The target is the transcription negative regulator ChrR protein from Gammaproteobacteria.

Target sequence: MTDQPQTFVIPDVGERTGPGWQVLREGVHVYVLQPGYDDTPRIALLDYEPGASVPWHRHSGDEHIFVLEGSQQDESGVYPAGSYVYNPKGTAHSVASPEGCRVLIQWFAPVVFE

Starting minibinder sequence: SSLSPHERLIIAIVFLLFMAEEARESGEDEPVWRRYEDESYRLAEEALDRPDVTENMKNTARFLLEQRDAQ

Computed backbone of the complex, before any changes:
Amino acid sequence: MTDQPQTFVIPDVGERTGPGWQVLREGVHVYVLQPGYDDTPRIALLDYEPGASVPWHRHSGDEHIFVLEGSQQDESGVYPAGSYVYNPKGTAHSVASPEGCRVLIQWFAPVVFE
Amino acid sequence: SSLSPHERLIIAIVFLLFMAEEARESGEDEPVWRRYEDESYRLAEEALDRPDVTENMKNTARFLLEQRDAQ
Repeated sequence: MTDQPQTFVIPDVGERTGPGWQVLREGVHVYVLQPGYDDTPRIALLDYEPGASVPWHRHSGDEHIFVLEGSQQDESGVYPAGSYVYNPKGTAHSVASPEGCRVLIQWFAPVVFE
Repeated sequence: SSLSPHERLIIAIVFLLFMAEEARESGEDEPVWRRYEDESYRLAEEALDRPDVTENMKNTARFLLEQRDAQ
């Protein structure tokens, strides 16, 4: 085993309807960049159609979000492209994206819908 | 839409930071996760020179470089 970082490739992922994208829920698509050991990816792109939302959920591990296009919002504010959002373990919110967005996201544990 | 060149750069910056955090959480040695961080910092410097990177994203890059300099 070496102590060097692993080689990885970030491909041109294309449009949310193209190869590699899967439906996560109505209006929200996911492209997995780094899989997890279970059903939860570790690093992915999410693409929200205009008007898409994710209902109230709790973060069972830390979650990091970087907004690439459009904007994402929750009860605390509106996060335009360029925003870095840190959701610590134990926090909860509802997410909406009226204009649509694409984000890069890292999960350390699944979210829990309450 | 397809990713633009500046979006690929920004994704690479953030992805490398994510990889460093994953490596720390999984117990990898400092040289492994530091290599990911160092490459992210190098790309953040490149982002500051690009005219097609938004000011909001440049502010993020500057914040990252401030964290490097504080180490």

Every structure and binding effect described here is computed rather than measured.

How does p.His6Ala/p.Phe15Met look for binding, compared with the starting design?

Prediction: Promising; binding improves. In the binder's first helix, Met15 keeps the phenylalanine's contacts with target Phe8, Ile10, Leu33 and Ile43 and adds Gln34. A flexible hydrophobic chain may fit this patch better than a rigid ring. Position 6 has no lasting contact before or after, but this design cannot separate the two substitutions. Both enter the running best.

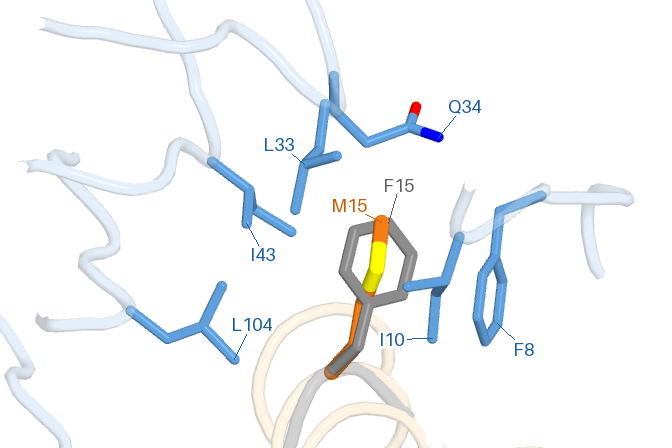
The binder's p.Phe15Met, old side chain gray and new orange, with target Phe8, Ile10, Gln34 and Ile43 in blue. Throughout, dashed lines are the polar contacts of just the one model drawn; the description keeps to bonds found in a majority of the models.

Does p.Ile10Ala/p.Phe18Gly/p.Glu22Trp make the binder stick better to the target?

Prediction: No, it makes binding far worse. In the running best, binder Ile10 rests on target Phe66, and binder Glu22 forms a salt bridge with target Arg42. Binder Phe18 nestles among target Ile43, His64, Tyr84, Leu104, Ile105 and Gln106. The variant strips two hydrophobic side chains and a charge from the first helix and cannot be placed reliably on the target. Any of the three changes could be responsible.

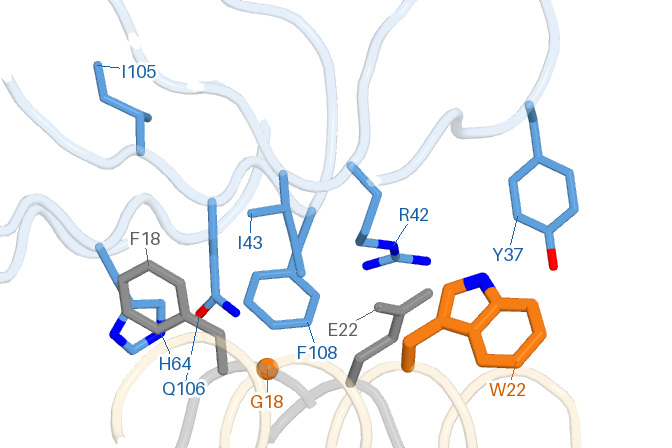
The p.Phe18Gly/p.Glu22Trp substitutions with target Arg42, Ile43, His64 and Gln106.

What effect does p.Glu22Trp alone have on affinity for the target?

Prediction: Affinity decreases sharply. Binder Glu22 lies against target Arg42 and Phe108, pairing its charge with the arginine. Tryptophan is neutral and much larger, and no dependable complex emerges. Lost charge, added bulk or both may be the cause.

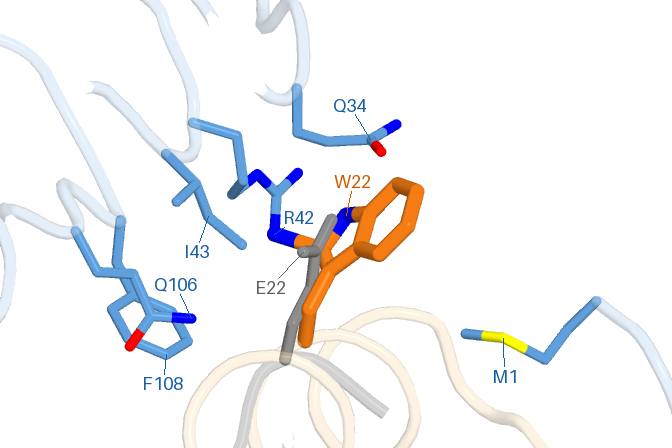
The p.Glu22Trp substitution with target Arg42 and Phe108.

Would the p.Leu3Phe variant bind the target more weakly than the running best, or more strongly?

Prediction: More strongly, most likely. In the binder's opening loop, Phe3 touches target Val13 as leucine does, but lacks its backbone hydrogen bond to target Asp12. Binder Met15 meanwhile trades target Leu33 and Gln34 for Leu104. These contacts do not clearly explain the gain. Phe3 is carried forward.

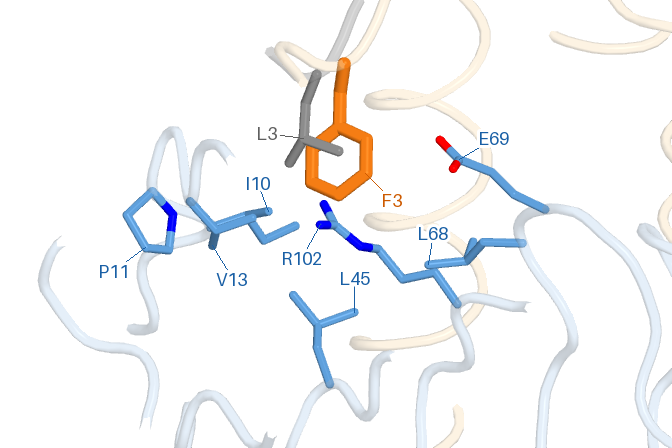
The p.Leu3Phe substitution with target Ile10, Val13 and Leu45.

Is p.Met19Ala/p.Glu28Leu/p.Tyr36Gly a gain-of-affinity combination?

Prediction: No, it greatly reduces affinity. Binder Met19 normally meets target Phe8 and Gln34, while binder Tyr36 covers target Pro5 and hydrogen-bonds to the backbone of Gln6. Both side chains are cut away, and glycine may also loosen the second helix. Removing the binder's loop residue Glu28 could ease repulsion from target Asp3, but with no trustworthy bound structure, the separate effects remain unclear.

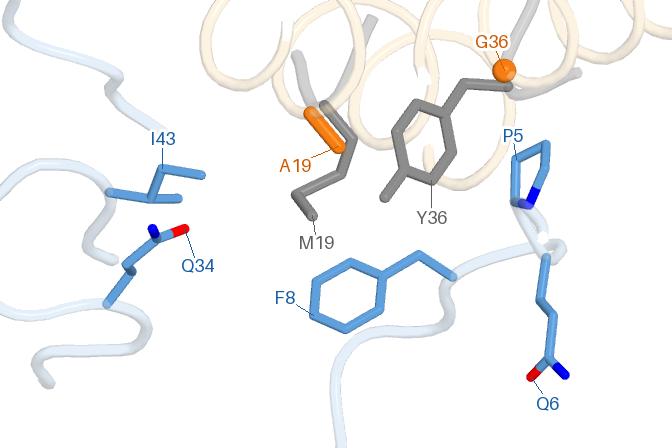
The p.Met19Ala/p.Tyr36Gly substitutions with target Pro5, Gln6, Phe8 and Gln34.

Does the p.Phe18Asp variant bind more tightly or more loosely than the running best?

Prediction: Far more loosely. Binder Asp18 gains a salt bridge to target Arg42 and still touches Ile43, but gives up the ring's contacts with target His64, Tyr84, Leu104, Ile105 and Gln106. A small charged group apparently cannot replace broad hydrophobic packing, even when it finds a partner.

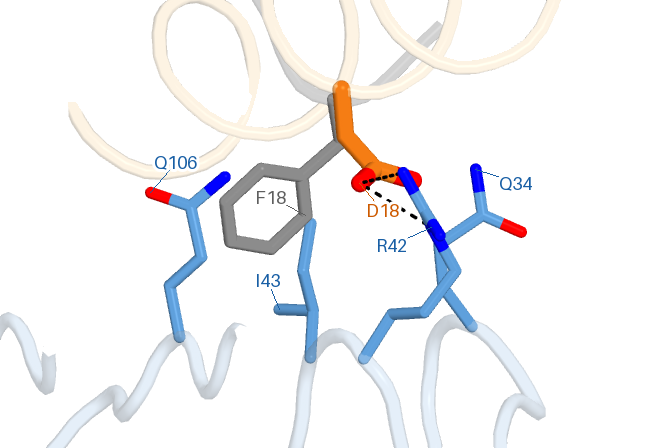
The p.Phe18Asp substitution with target Arg42, Ile43 and Gln106, the old binder superimposed on the new pose.

How does p.Glu22Phe look for binding?

Prediction: Poor; binding deteriorates badly. Binder Phe22 still lies against target Arg42 but cannot form the salt bridge, and binder Val32 loses touch with target Asp3 and Gln4. Together with the tryptophan result, this suggests that the arginine prefers an acidic neighbour to a bulky aromatic one.

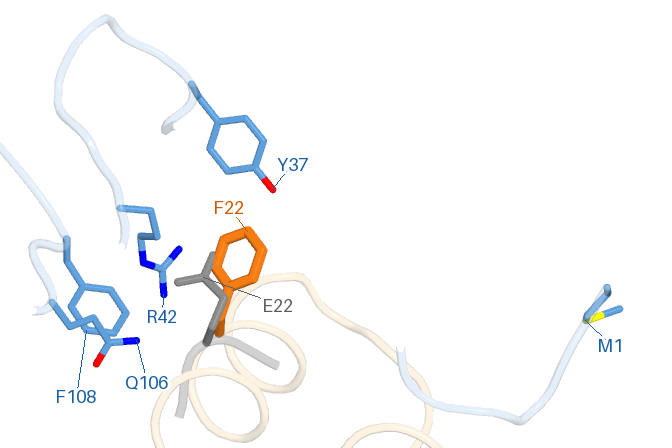
The p.Glu22Phe substitution with target Tyr37, Arg42 and Phe108.

Does p.Phe3Tyr/p.Phe18Leu help the binder stick to the target?

Prediction: No, it makes binding worse. The binder shifts, and its Tyr3 hydrogen-bonds to target Glu69 instead of touching Val13. Binder Leu18 keeps target His64, Leu104 and Gln106 but misses Ile43, Tyr84 and Ile105. Leucine may fill the site only partly, although the loop substitution could also contribute.

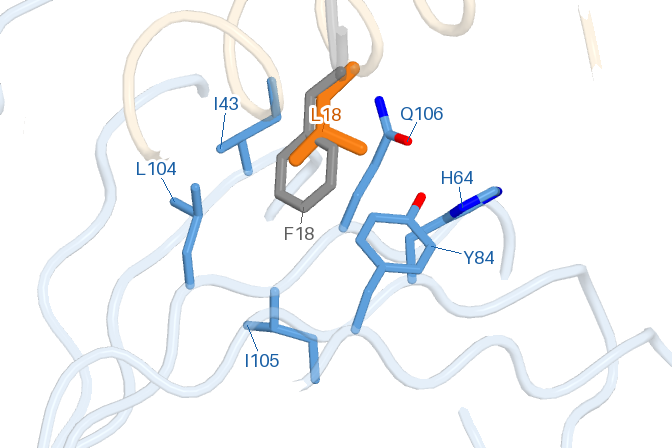
The p.Phe18Leu substitution with target His64, Tyr84, Leu104 and Gln106.

How does p.Ile11Pro/p.Met19Gln/p.Glu28Tyr affect affinity?

Prediction: Affinity decreases greatly. The binder repositions, and its residue 11 leaves target Ile10 and Leu68 for Phe66. Binder Gln19 retains target Phe8 but not Gln34, while binder Tyr28, replacing a glutamate near target Asp3, finds no stable partner. Proline is a plausible cause because it interrupts helical hydrogen bonding, but its effect is not isolated.

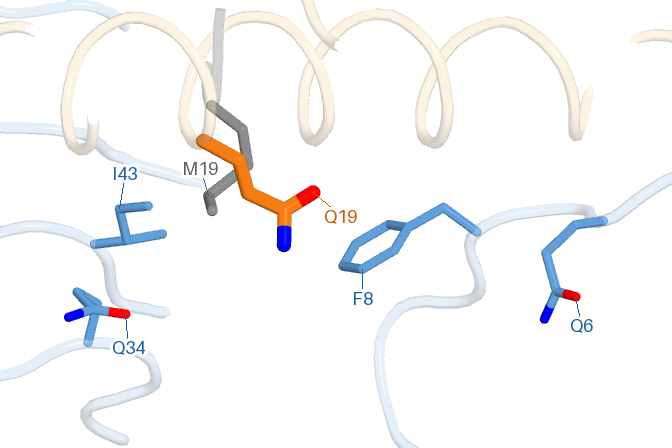
The p.Met19Gln substitution with target Phe8 and Gln34.

Would binding be weaker or stronger with p.Ile11Trp than in the running best?

Prediction: Much weaker, most likely. Binder Ile11 fits against the hydrophobic target residues Ile10 and Leu68. Tryptophan is also hydrophobic, so its size may be the problem, though the variant yields no reliable arrangement in which to check this.

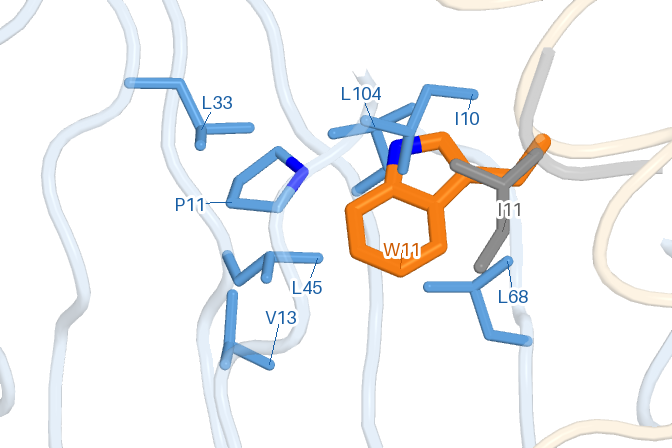
The p.Ile11Trp substitution with target Ile10, Leu45 and Leu68.

Is p.Met15Phe a gain-of-affinity substitution?

Prediction: No, it reduces affinity. The restored phenylalanine keeps target Phe8, Ile10 and Ile43 but exchanges Leu104 for Leu33, and binder Met19 loses target Phe8. This reversal isolates position 15 and supports the idea that methionine's flexibility suits the patch.

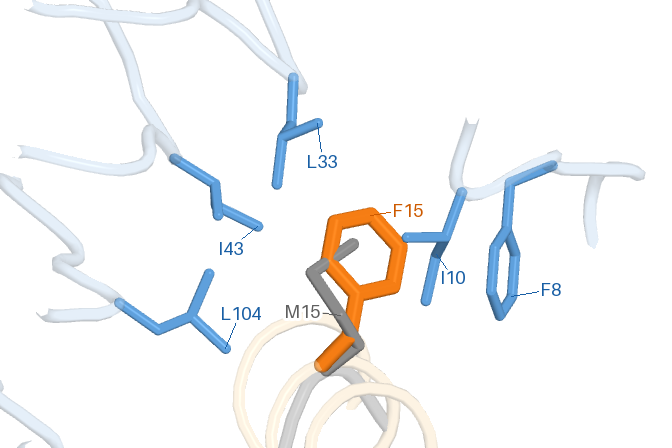
The p.Met15Phe substitution with target Phe8, Leu33 and Leu104.

Does p.Leu17Phe/p.Met19Gln/p.Glu37Leu hold the target more tightly or more loosely than the running best does?

Prediction: More tightly. Binder Phe17 grazes target His64 and Tyr84, where leucine has no persistent contact. Binder Gln19 only brushes target Phe8 and loses methionine's contact with Gln34, and position 37 engages nothing consistently in either form. The binder also moves: its Val14 reaches target Tyr84, its Arg35 hydrogen-bonds to the backbone of target Asp3, and its Glu39 meets target Pro5, while its opening loop releases target Asp12, Val13 and Glu15. The gain may come from this resettling, and no single substitution can be credited. All three join the running best.

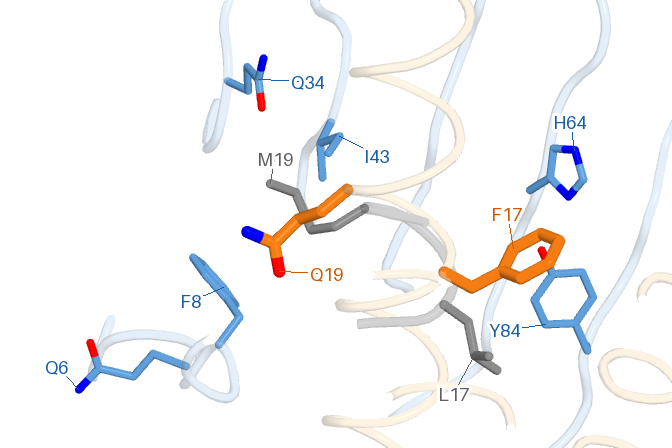
The p.Leu17Phe/p.Met19Gln substitutions with target Phe8, His64 and Tyr84.

How does p.Glu22Trp look for binding in this new background?

Prediction: Poor; binding deteriorates severely. Binder Trp22 keeps target Arg42 and adds Phe108, but the binder shifts, losing its Val14 contact and Thr60 hydrogen bond with target Tyr84, and its Asn56 hydrogen bond with target Ser83. In this running best, Glu22 touches the arginine without a salt bridge, so bulk may matter as well as charge.

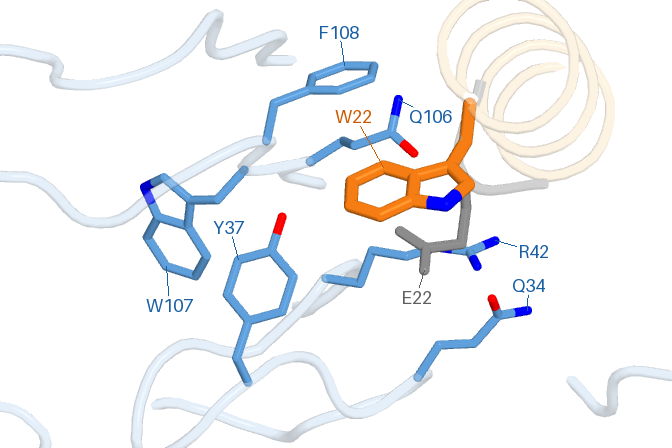
The p.Glu22Trp substitution with target Arg42, Trp107 and Phe108.

Does p.Glu22Trp/p.Val32Thr make the binder stick better?

Prediction: No, it makes binding much worse. Binder Trp22 reaches beyond target Arg42 to Tyr37 and Phe108, and binder Thr32 skims target Asp3 and Pro5, where valine has no steady contact. Yet the binder moves, and its Val14, Arg35 and Glu39 lose target Tyr84, Asp3 and Pro5, respectively. Tryptophan probably drives the decline, given its effect alone.

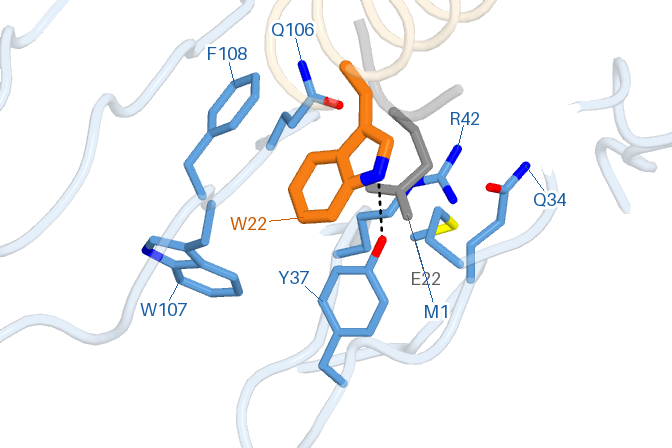
The p.Glu22Trp substitution with target Tyr37, Arg42 and Phe108.

What does p.Glu22Trp/p.Arg35Ala do to affinity?

Prediction: Affinity decreases steeply. Binder Trp22 again adds target Tyr37 and Phe108, and binder Ala35 touches target Pro5 in place of arginine's hydrogen bond to Asp3. In the third helix, Thr60 loses its hydrogen bond to target Tyr84, and binder Phe63 leaves target Tyr86. Extra contact around the tryptophan seems to come at the expense of the wider interface.

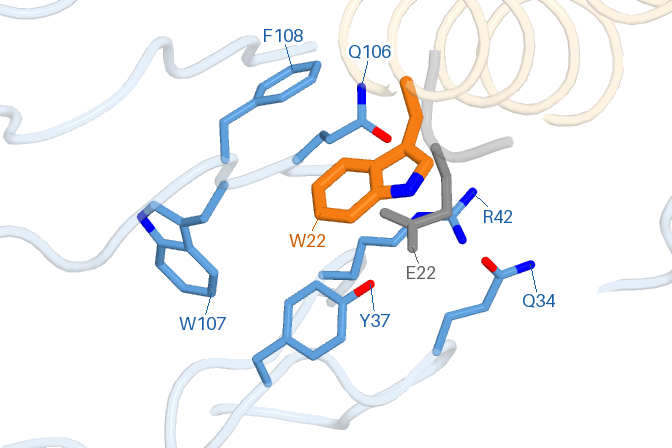
The p.Glu22Trp substitution with target Tyr37, Arg42, Gln106 and Phe108.

Would p.Ile10Tyr/p.Asn56Ile give weaker or stronger binding than the running best?

Prediction: Far weaker, most likely. Binder Tyr10 keeps target Phe66, adds Leu68 and hydrogen-bonds to the backbone of Gly82. Binder Ile56 touches target Pro80 and Gly82 but lacks asparagine's hydrogen bonds to Ser83 and the Ala81 backbone. Binder Val14 and Phe18 both lose target Tyr84. Crowding at position 10, the missing polar bonds or both could account for the drop.

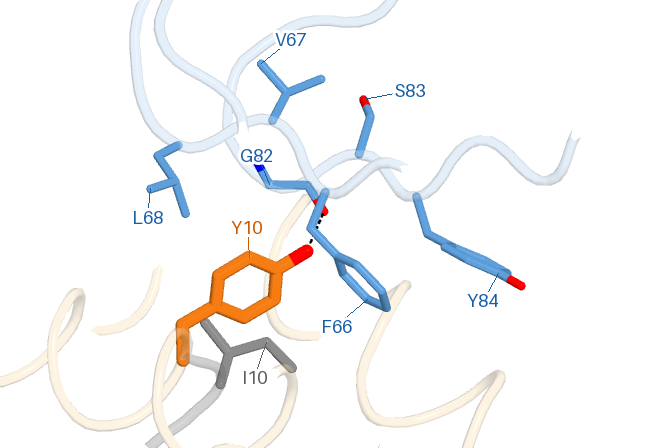
The p.Ile10Tyr substitution with target Phe66, Leu68 and Gly82.

Is p.Gln19Trp/p.Thr60Phe a gain-of-affinity pair?

Prediction: No, affinity is about unchanged. Binder Trp19 sits more fully on target Phe8 and hydrogen-bonds to Gln34. Binder Phe60 keeps target Phe66 and Tyr84 but forfeits threonine's hydrogen bonds to the backbone of Gly82 and Tyr84. The binder shifts, and gains and losses may cancel. The running best stands.

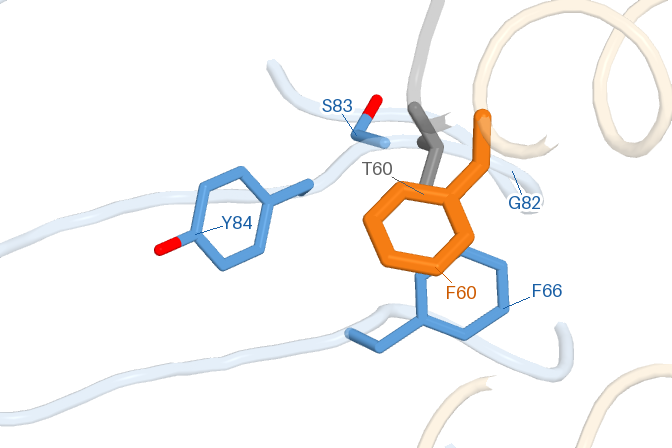
The p.Thr60Phe substitution with target Phe66, Gly82 and Tyr84.

The best design overall carries p.Leu3Phe/p.His6Ala/p.Phe15Met/p.Leu17Phe/p.Met19Gln/p.Glu37Leu. It is predicted to bind far better than the start, with a confidently modelled interface.

Final sequence: SSFSPAERLIIAIVMLFFQAEEARESGEDEPVWRRYLDESYRLAEEALDRPDVTENMKNTARFLLEQRDAQ

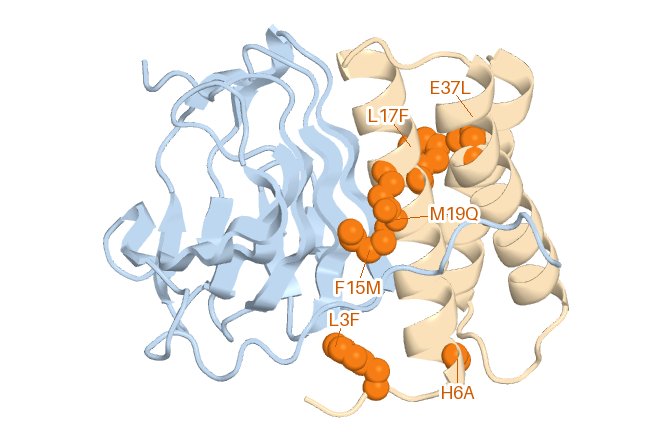
The final complex, target pale blue and binder pale orange, with side chains that differ from the start as orange spheres.

The predictions favor a hydrophobic face on the binder's first helix, laid across the target's strands. Its centre is Phe18, whose ring spans target Ile43, His64, Tyr84 and Leu104 to Gln106. Moderately sized aliphatic residues at binder positions 10, 11 and 14 cover target Phe66, Leu68 and Tyr84. Methionine is preferred to phenylalanine at 15, and glutamate to large aromatics at 22, beside target Arg42. Phenylalanine is favored over leucine at 3, although it lies outside the final interface.

Around this core, binder Arg35, Tyr36 and Glu39 hold the target's Asp3 to Pro5 stretch. The binder's small polar Asn56 and Thr60 hydrogen-bond along target Ala81 to Tyr84, though phenylalanine at 60 is tolerated alongside Trp19, and its hydrophobic Phe63 and Leu64 lean on target Tyr84.

The predictions argue most directly against aspartate at binder position 18, tryptophan at 11, and tryptophan or phenylalanine at 22. Proline or glycine within the helices, and tyrosine at 10 with isoleucine at 56, also fare poorly, though only combinations test them. A new local contact is best judged by what it costs the rest of the interface.